Student: The target is a DinB superfamily protein from Virgibacillus.

Target sequence: MRKLTCKYKIINHQKNMIQWGNSLGKIPHPIWFQPIEDGKWSVAEIISHFIPWDKFVINAAVLTNAVLCPPPDRELMNKIVAIKGRKHEQSITIKHFLNGRERMFSMLEAMKMHHFEKGFSIGGSKLTICTYLDGLVSHDLHHKAQINGYINRTYNLNLTTDRWQAMVE

Starting minibinder: MTERQKKQVEFWKTQLKFFKFLKEQYEKGKVSEDALIKFFEENKADLEFVKEIPALADKLDMLIDMLELRVELAEELQ

Structure prediction before any mutation:
């Protein structure tokens, strides 16, 4: 039985996120911009918030130095990125998300296995790079489930790709 | 924006100017690779991984790219 290392788990997750992200263009424009529930973000806002945070993750993981690459104020960053998500075209937001994830995937593939075990401090917490990126996996899966659940409720979509494609084509 | 948030935006603008200037000087040959390595060392960046990336300029590009987006986003609030 082959044991999965942290690196390969993280990289496989990023491949899955990129594949899922390539399907987001099939979401009809009104559904893309509608809040998923009252008082919640829309799909546009959720996808938009990944873009600046993914750039931070890339820099933090590569440099392992919060002094050069401090995290932005969460309230400020999430506020401005949500505004941008409401204003940008769906295709542009998806393109920026995919570009960021593809760059993250390339950088993670280039990192040696021992780098993932290095100590890392962020926001007063001490972790490894592996543990930090594992938290990103959990965060991604939460939002992916949130978006997919919303789309299924809204369009009564079966889980099959063919039905969804017929609806959006 | 709060006063703390305004100070953070001004910090991003200052950082962006600095890293763009540093990259420009490196491209003109006025800052050596050894000087960039020393800069990263003094700021406690992980230099072992630096050797695995094709060029030190790529690390400056990643910092610049991140800061450019932060500044662009902040300006959309104005």
């Amino acid at each position: 039985m082959r044991k999965l290392t942290c690196k390969y788990k993280i990289i496989n997750h990023q491949k899955n996120m990129i594949q899922w992200g390539n399907s987001l263009g099939k979401i009809p424009h009104p559904i893309w911009f509608q809040p998923i529930e009252d008082g919640k973000w829309s799909v546009a806002e959720i996808i938009s918030h990944f873009i600046p945070w993914d750039k931070f993750v890339i820099n933090a993981a590569v440099l392992t130095n919060a002094v050069l690459c401090p995290p932005p104020d969460r309230e400020l960053m999430n506020k401005i990125v949500a505004i941008k998500g409401r204003k940008h075209e769906q295709s542009i937001t998806i393109k920026h998300f995919l570009n960021g994830r593809e760059r993250m995937f390339s950088m993670l593939e280039a990192m040696k296995m021992h780098h993932f075990e290095k100590g890392f401090s962020i926001g007063g917490s001490k972790l490894t790079i592996c543990t930090y990126l594992d938290g990103l996996v959990s965060h991604d899966l939460h939002h992916k489930a949130q978006i997919n659940g919303y789309i299924n409720r809204t369009y009564n979509l079966n889980l099959t790709t063919d039905r969804w494609q017929a609806m959006v084509e | 924006m709060t006063e703390r948030q305004k100070k953070q935006v001004e910090f991003w603008k200052t950082q962006l100017k600095f890293f763009k200037f540093l990259k420009e000087q490196y491209e003109k040959g006025k800052v050596s690779e050894d000087a960039l390595i020393k800069f990263f060392e003094e700021n406690k960046a992980d230099l072992e991984f630096v050797k695995e990336i094709p060029a030190l300029a790529d690390k400056l590009d990643m910092l610049i790219d991140m800061l450019e987006l932060r500044v662009e986003l902040a300006e959309e609030l104005q």

All structures here are modeled, so every effect on binding is a prediction rather than a measurement.

What does Glu52Gln/Leu69Tyr do to the binder?

Tutor: Predicted binding is about the same, so the starting design remains the baseline. In helix 4, Tyr69 lies against the target's Ile51, Pro52 and Lys55, as leucine did. In helix 3, position 52 leaves target Lys112 for Leu68, which gains contact with binder Leu56 but loses Phe39, Phe40 and Asn43. These exchanges may cancel out.

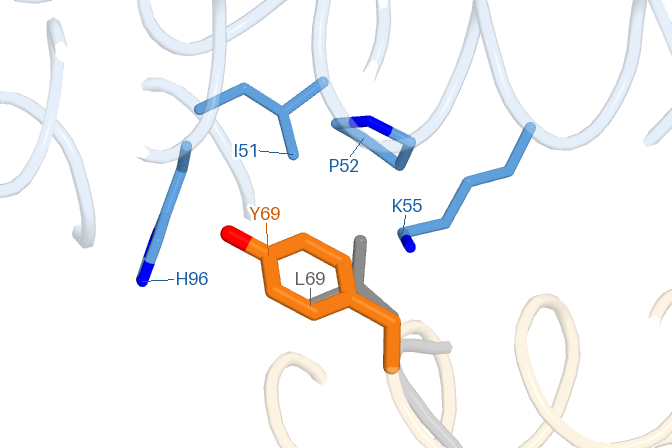
Leu69Tyr, with the old side chain gray, the new one orange, and target Ile51, Pro52, Lys55 and His96 blue. Here and below, any dashes link polar atoms that lie close in one sampled model; some don't hold up in repeat predictions, and the text doesn't count them.

Student: What about Leu73Gly?

Tutor: It ranks better and becomes the baseline. Leu73 in helix 4 rested on the target's Pro52, Ile80 and Lys84, whereas glycine only grazes the last two. Elsewhere, binder Phe49, Leu63 and Leu77 gain packing against target Met107, Asn59 and Lys79, respectively. Glycine usually destabilizes a helix, but removing bulk here may let the binder settle more comfortably.

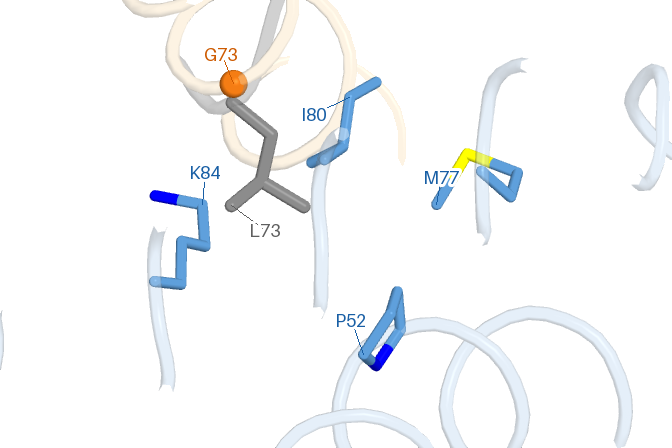
Leu73Gly beside target Pro52, Met77, Ile80 and Lys84.

Student: How does Phe11Leu/Met66Lys fare?

Tutor: Predicted binding is far weaker, and the binder cannot be placed reliably. In the baseline, Phe11 only brushes target Pro70, while Met66 nestles among target Lys55, Phe56, Asn59 and Cys69. Burying a positive charge near Lys55 could be costly, but neither substitution is tested alone. Both are dropped.

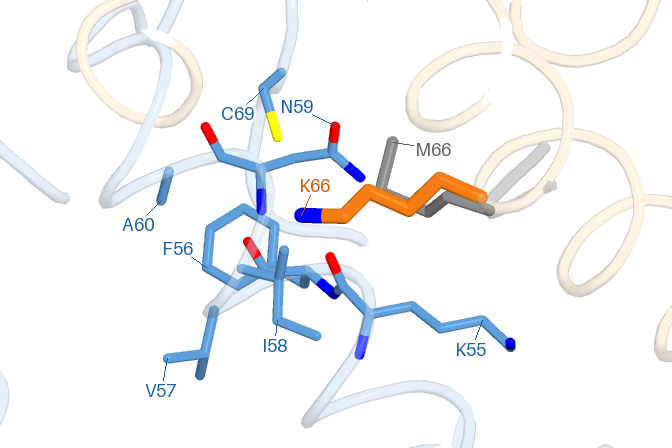
Met66Lys laid onto the earlier design's pose, near target Lys55, Phe56, Asn59 and Cys69.

Student: And Ala74Tyr?

Tutor: That is a large predicted loss, with no trustworthy binding arrangement, so alanine stays. Ala74 in helix 4 only just reaches target Ile80. There may be no room for an aromatic ring, though no contacts are available to confirm that.

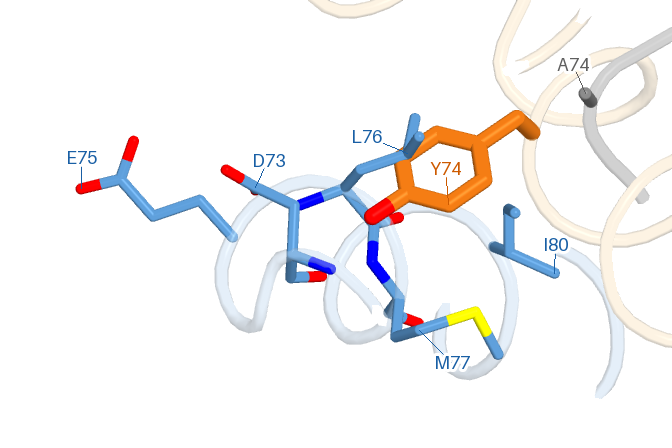
Ala74Tyr overlaid on the earlier design's pose, with target Leu76, Met77 and Ile80.

Student: What happens with Leu67Tyr/Arg70Phe?

Tutor: The pair is predicted to strengthen binding and joins Gly73 in the baseline. Leu67 had no consistent partner, but Tyr67 hydrogen-bonds to the backbone of target Leu68. Phe70 keeps arginine's contact with target Pro72 and adds Pro52 and Met77, a nonpolar patch that plausibly suits a ring better than a charge. Binder Trp12 also reaches target Ile80. Either substitution, or both, could be responsible.

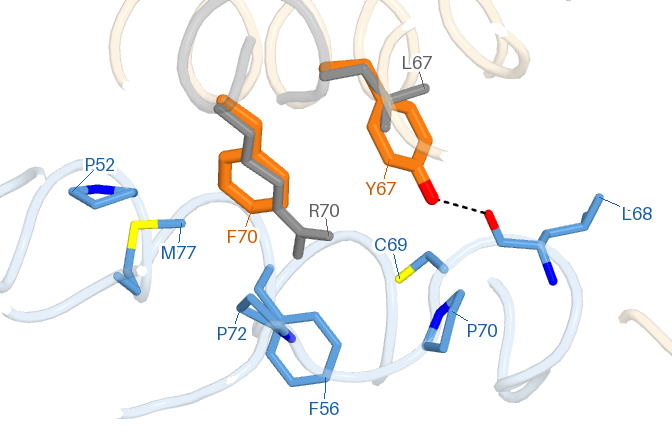
Leu67Tyr/Arg70Phe among target Pro52, Leu68, Pro72 and Met77.

Student: What does Glu52Tyr do?

Tutor: It ranks about level and is not kept. Glu52's salt bridge to target Lys112 and hydrogen bond to His115 give way to tyrosine packing against the target's Asn65, Val67 and Leu68. Binder Phe49 also meets Val67 and Leu68, while Phe39 and Phe40 lose Leu68. The new packing may offset the losses.

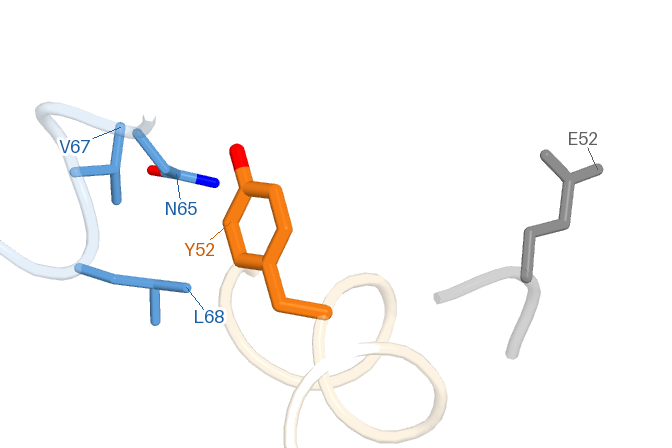
Glu52Tyr, with the old binder laid onto the new pose, beside target Asn65, Val67 and Leu68.

Student: How about Arg4Lys?

Tutor: Expected binding hardly changes, and Arg4 stays. This helix 1 arginine forms a salt bridge with target Asp73, which lysine scarcely reaches. That suggests the bridge contributes little.

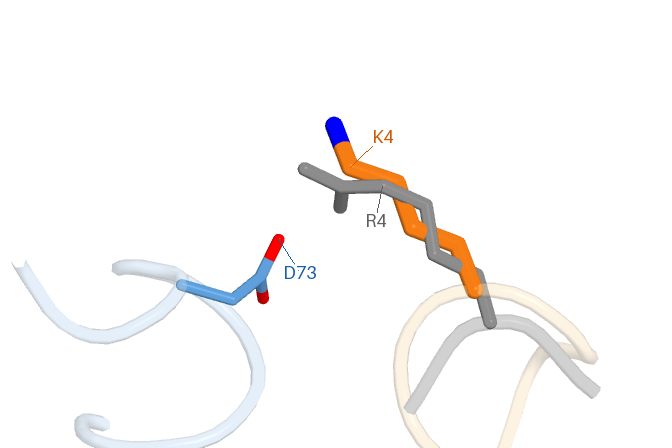
Arg4Lys next to target Asp73.

Student: And Leu77Val?

Tutor: The prediction is a tie, so the baseline stands. At the end of helix 4, the shorter valine retains target Lys79 and Ile80 but loses Ile83, and contacts around target Leu68 reshuffle. Reaching Ile83 seems dispensable.

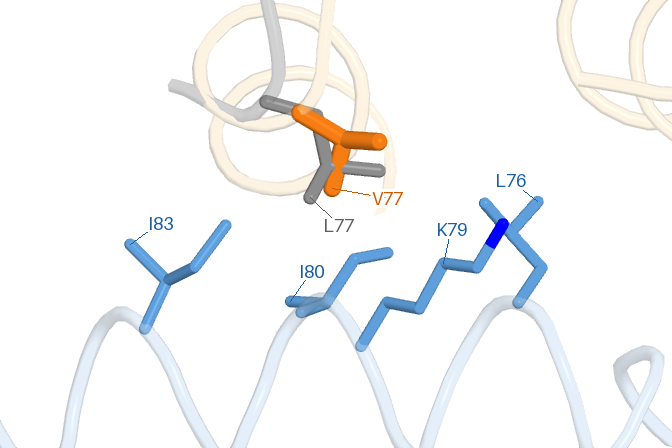
Leu77Val with target Leu76, Lys79, Ile80 and Ile83.

Student: What comes of Met62His?

Tutor: It is expected neither to help nor to hurt, and methionine stays. Histidine preserves this helix 4 position's contacts with target Ile58 and Met107 and its backbone hydrogen bond to Asn59, while trading target Val62 for Leu63 and Arg103. The ring apparently fills the site about as well.

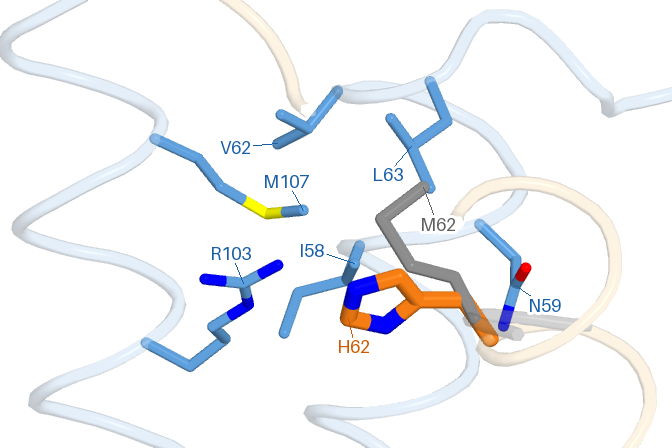
Met62His amid target Ile58, Asn59, Val62, Leu63, Arg103 and Met107.

Student: What about Phe49Val?

Tutor: This design ranks much the same and is set aside. Phe49 in helix 3 touches the target's Val62, Met111 and His115, and valine loses only Met111. The large ring seems to add little over a small nonpolar group.

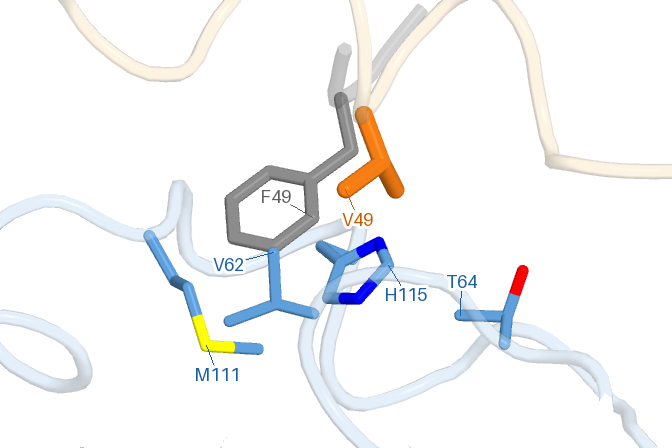
Phe49Val near target Val62, Thr64, Met111 and His115.

Student: How does Leu63Met compare?

Tutor: Predicted binding holds steady, as does the baseline. Like leucine, the binder's Met63 lies against target Asn59 and Leu63. It also extends to target Leu68, with no evident benefit.

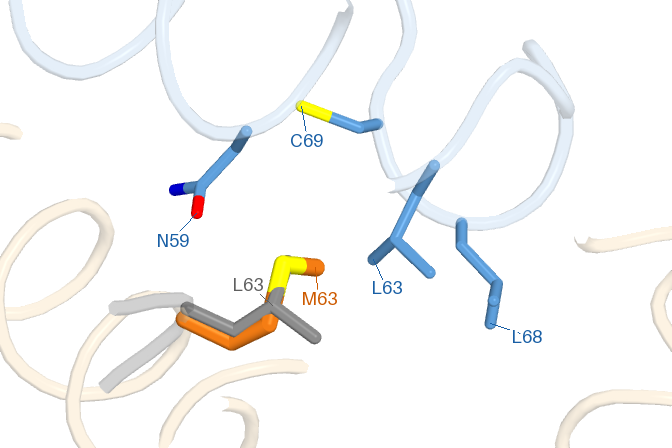
Leu63Met beside target Asn59, Leu63, Leu68 and Cys69.

Student: And Gln15Leu?

Tutor: There is no clear predicted change, so Gln15 remains in helix 1. Its hydrogen bond to the backbone of target Leu68 is replaced by nonpolar contact with the same residue. Together with shifts elsewhere, that looks like an even trade.

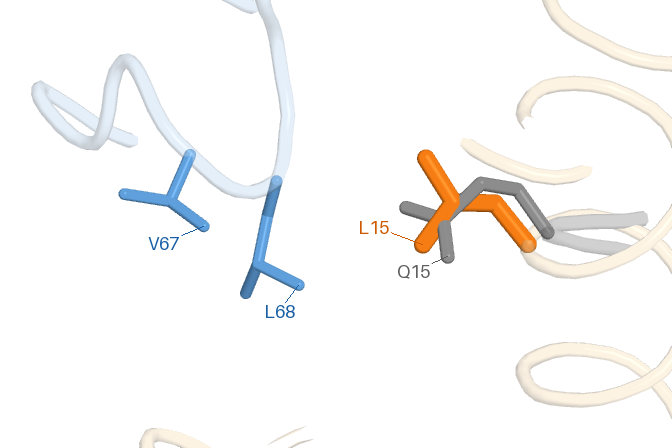
Gln15Leu with target Val67 and Leu68.

Student: What does Phe49Lys do?

Tutor: It gives a predicted gain and enters the baseline. Lys49 gives up target Met111, still touches His115, and hydrogen-bonds to the backbone of target Ala61 and Val62. These lie near a helix end, where carbonyl oxygens can welcome a positive amine. Since valine made no difference, the polar bonds are a likelier explanation than removal of the ring. Binder Glu48 and Pro54 also gain contact with target His115 and Met107, respectively.

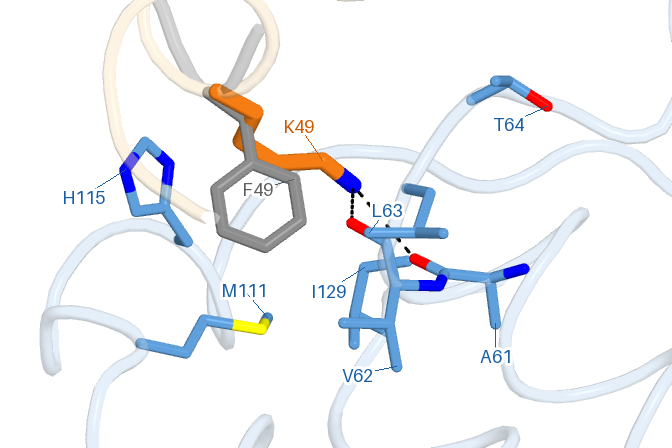
Phe49Lys among target Ala61, Val62, Met111 and His115.

Student: How does Glu52Tyr/Met62Ile fare on this baseline?

Tutor: It ranks worse and is discarded. Tyr52 still touches target Lys112 but lacks the salt bridge to it and the hydrogen bond to His115. Ile62 retains target Asn59, Leu63 and Met107 but loses Ile58 and Arg103. This design alone cannot show which loss matters.

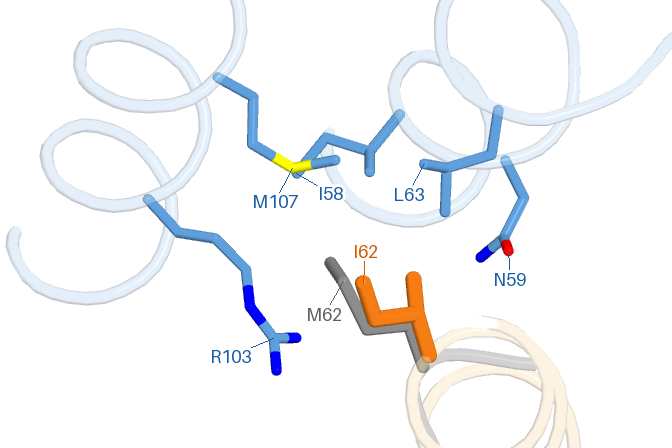
Met62Ile with target Ile58, Asn59, Leu63, Arg103 and Met107.

Student: And Glu52Tyr by itself?

Tutor: It is predicted to weaken binding, so Glu52 stays. Tyrosine abandons target Lys112 and His115 and merely skims Ala110, while binder Lys49 loses its bond to target Val62. With Phe49 present, this substitution was neutral and found packing around target Leu68. That packing is absent here, which may explain the difference.

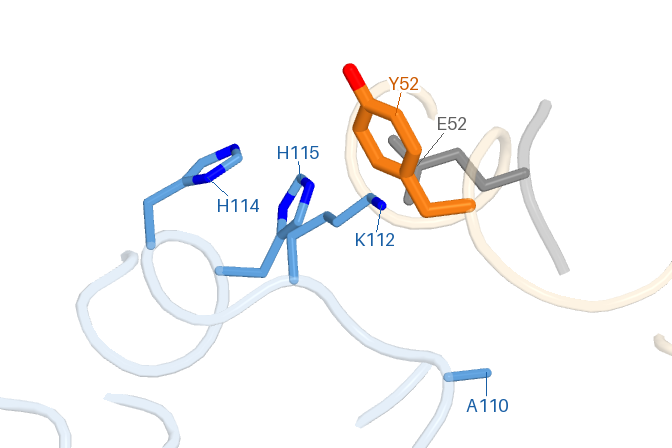
Glu52Tyr near target Ala110, Lys112, His114 and His115.

Student: What about Met62Ile by itself?

Tutor: It is expected to hurt and is not adopted. Isoleucine keeps target Asn59, Leu63, Arg103 and Met107, losing only Ile58. Both methionine and histidine reach Ile58, so a side chain that branches close to the backbone may fit this site less well.

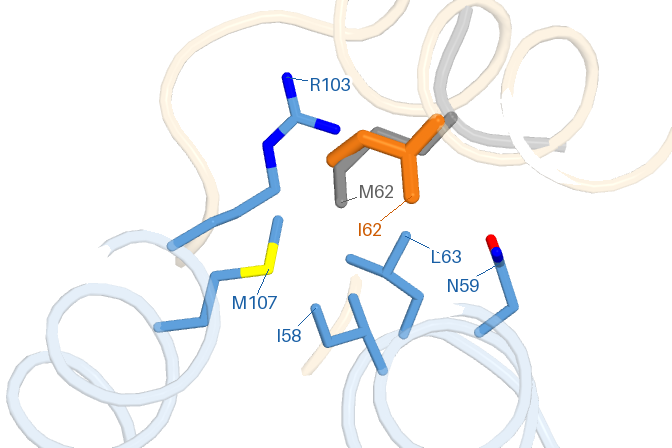
Met62Ile beside target Ile58, Asn59, Leu63, Arg103 and Met107.

Student: Which design is best overall?

Tutor: The one carrying Phe49Lys/Leu67Tyr/Arg70Phe/Leu73Gly. Its predicted binding is far stronger than the starting design's, and its interface is modeled with confidence.

Its sequence: MTERQKKQVEFWKTQLKFFKFLKEQYEKGKVSEDALIKFFEENKADLEKVKEIPALADKLDMLIDMYELFVEGAEELQ

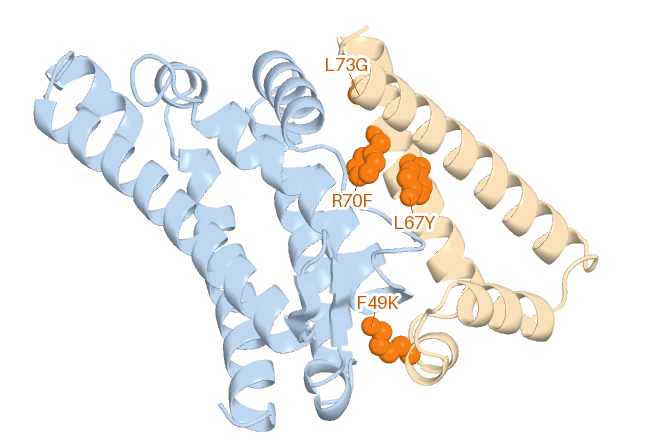
The whole final complex, with the target pale blue, the binder pale orange, and side chains that differ from the start as orange spheres.

Student: So what does this target want from a binder?

Tutor: The predictions favor a largely nonpolar face on binder helix 4: Met62 reaching target Ile58, Met66 against Phe56 and Cys69, and Phe70 on Pro52, Pro72 and Met77, with binder Trp12 covering the neighboring surface. Phe70's benefit is only seen together with Tyr67, whose hydrogen bond is not a steady feature of the final model. Further along, they favor small residues, glycine at 73 and alanine at 74.

On helix 3 they favor charged side chains: Lys49 for the target backbone at Ala61 and Val62, and with it Glu52 for target Lys112 and His115. Binder positions 4, 15, 63 and 77 tolerate the substitutions tried, without a predicted gain.

The changes they disfavor are tyrosine at 74, isoleucine at 62, the Phe11Leu/Met66Lys pair, and tyrosine at 52 once Lys49 is in place.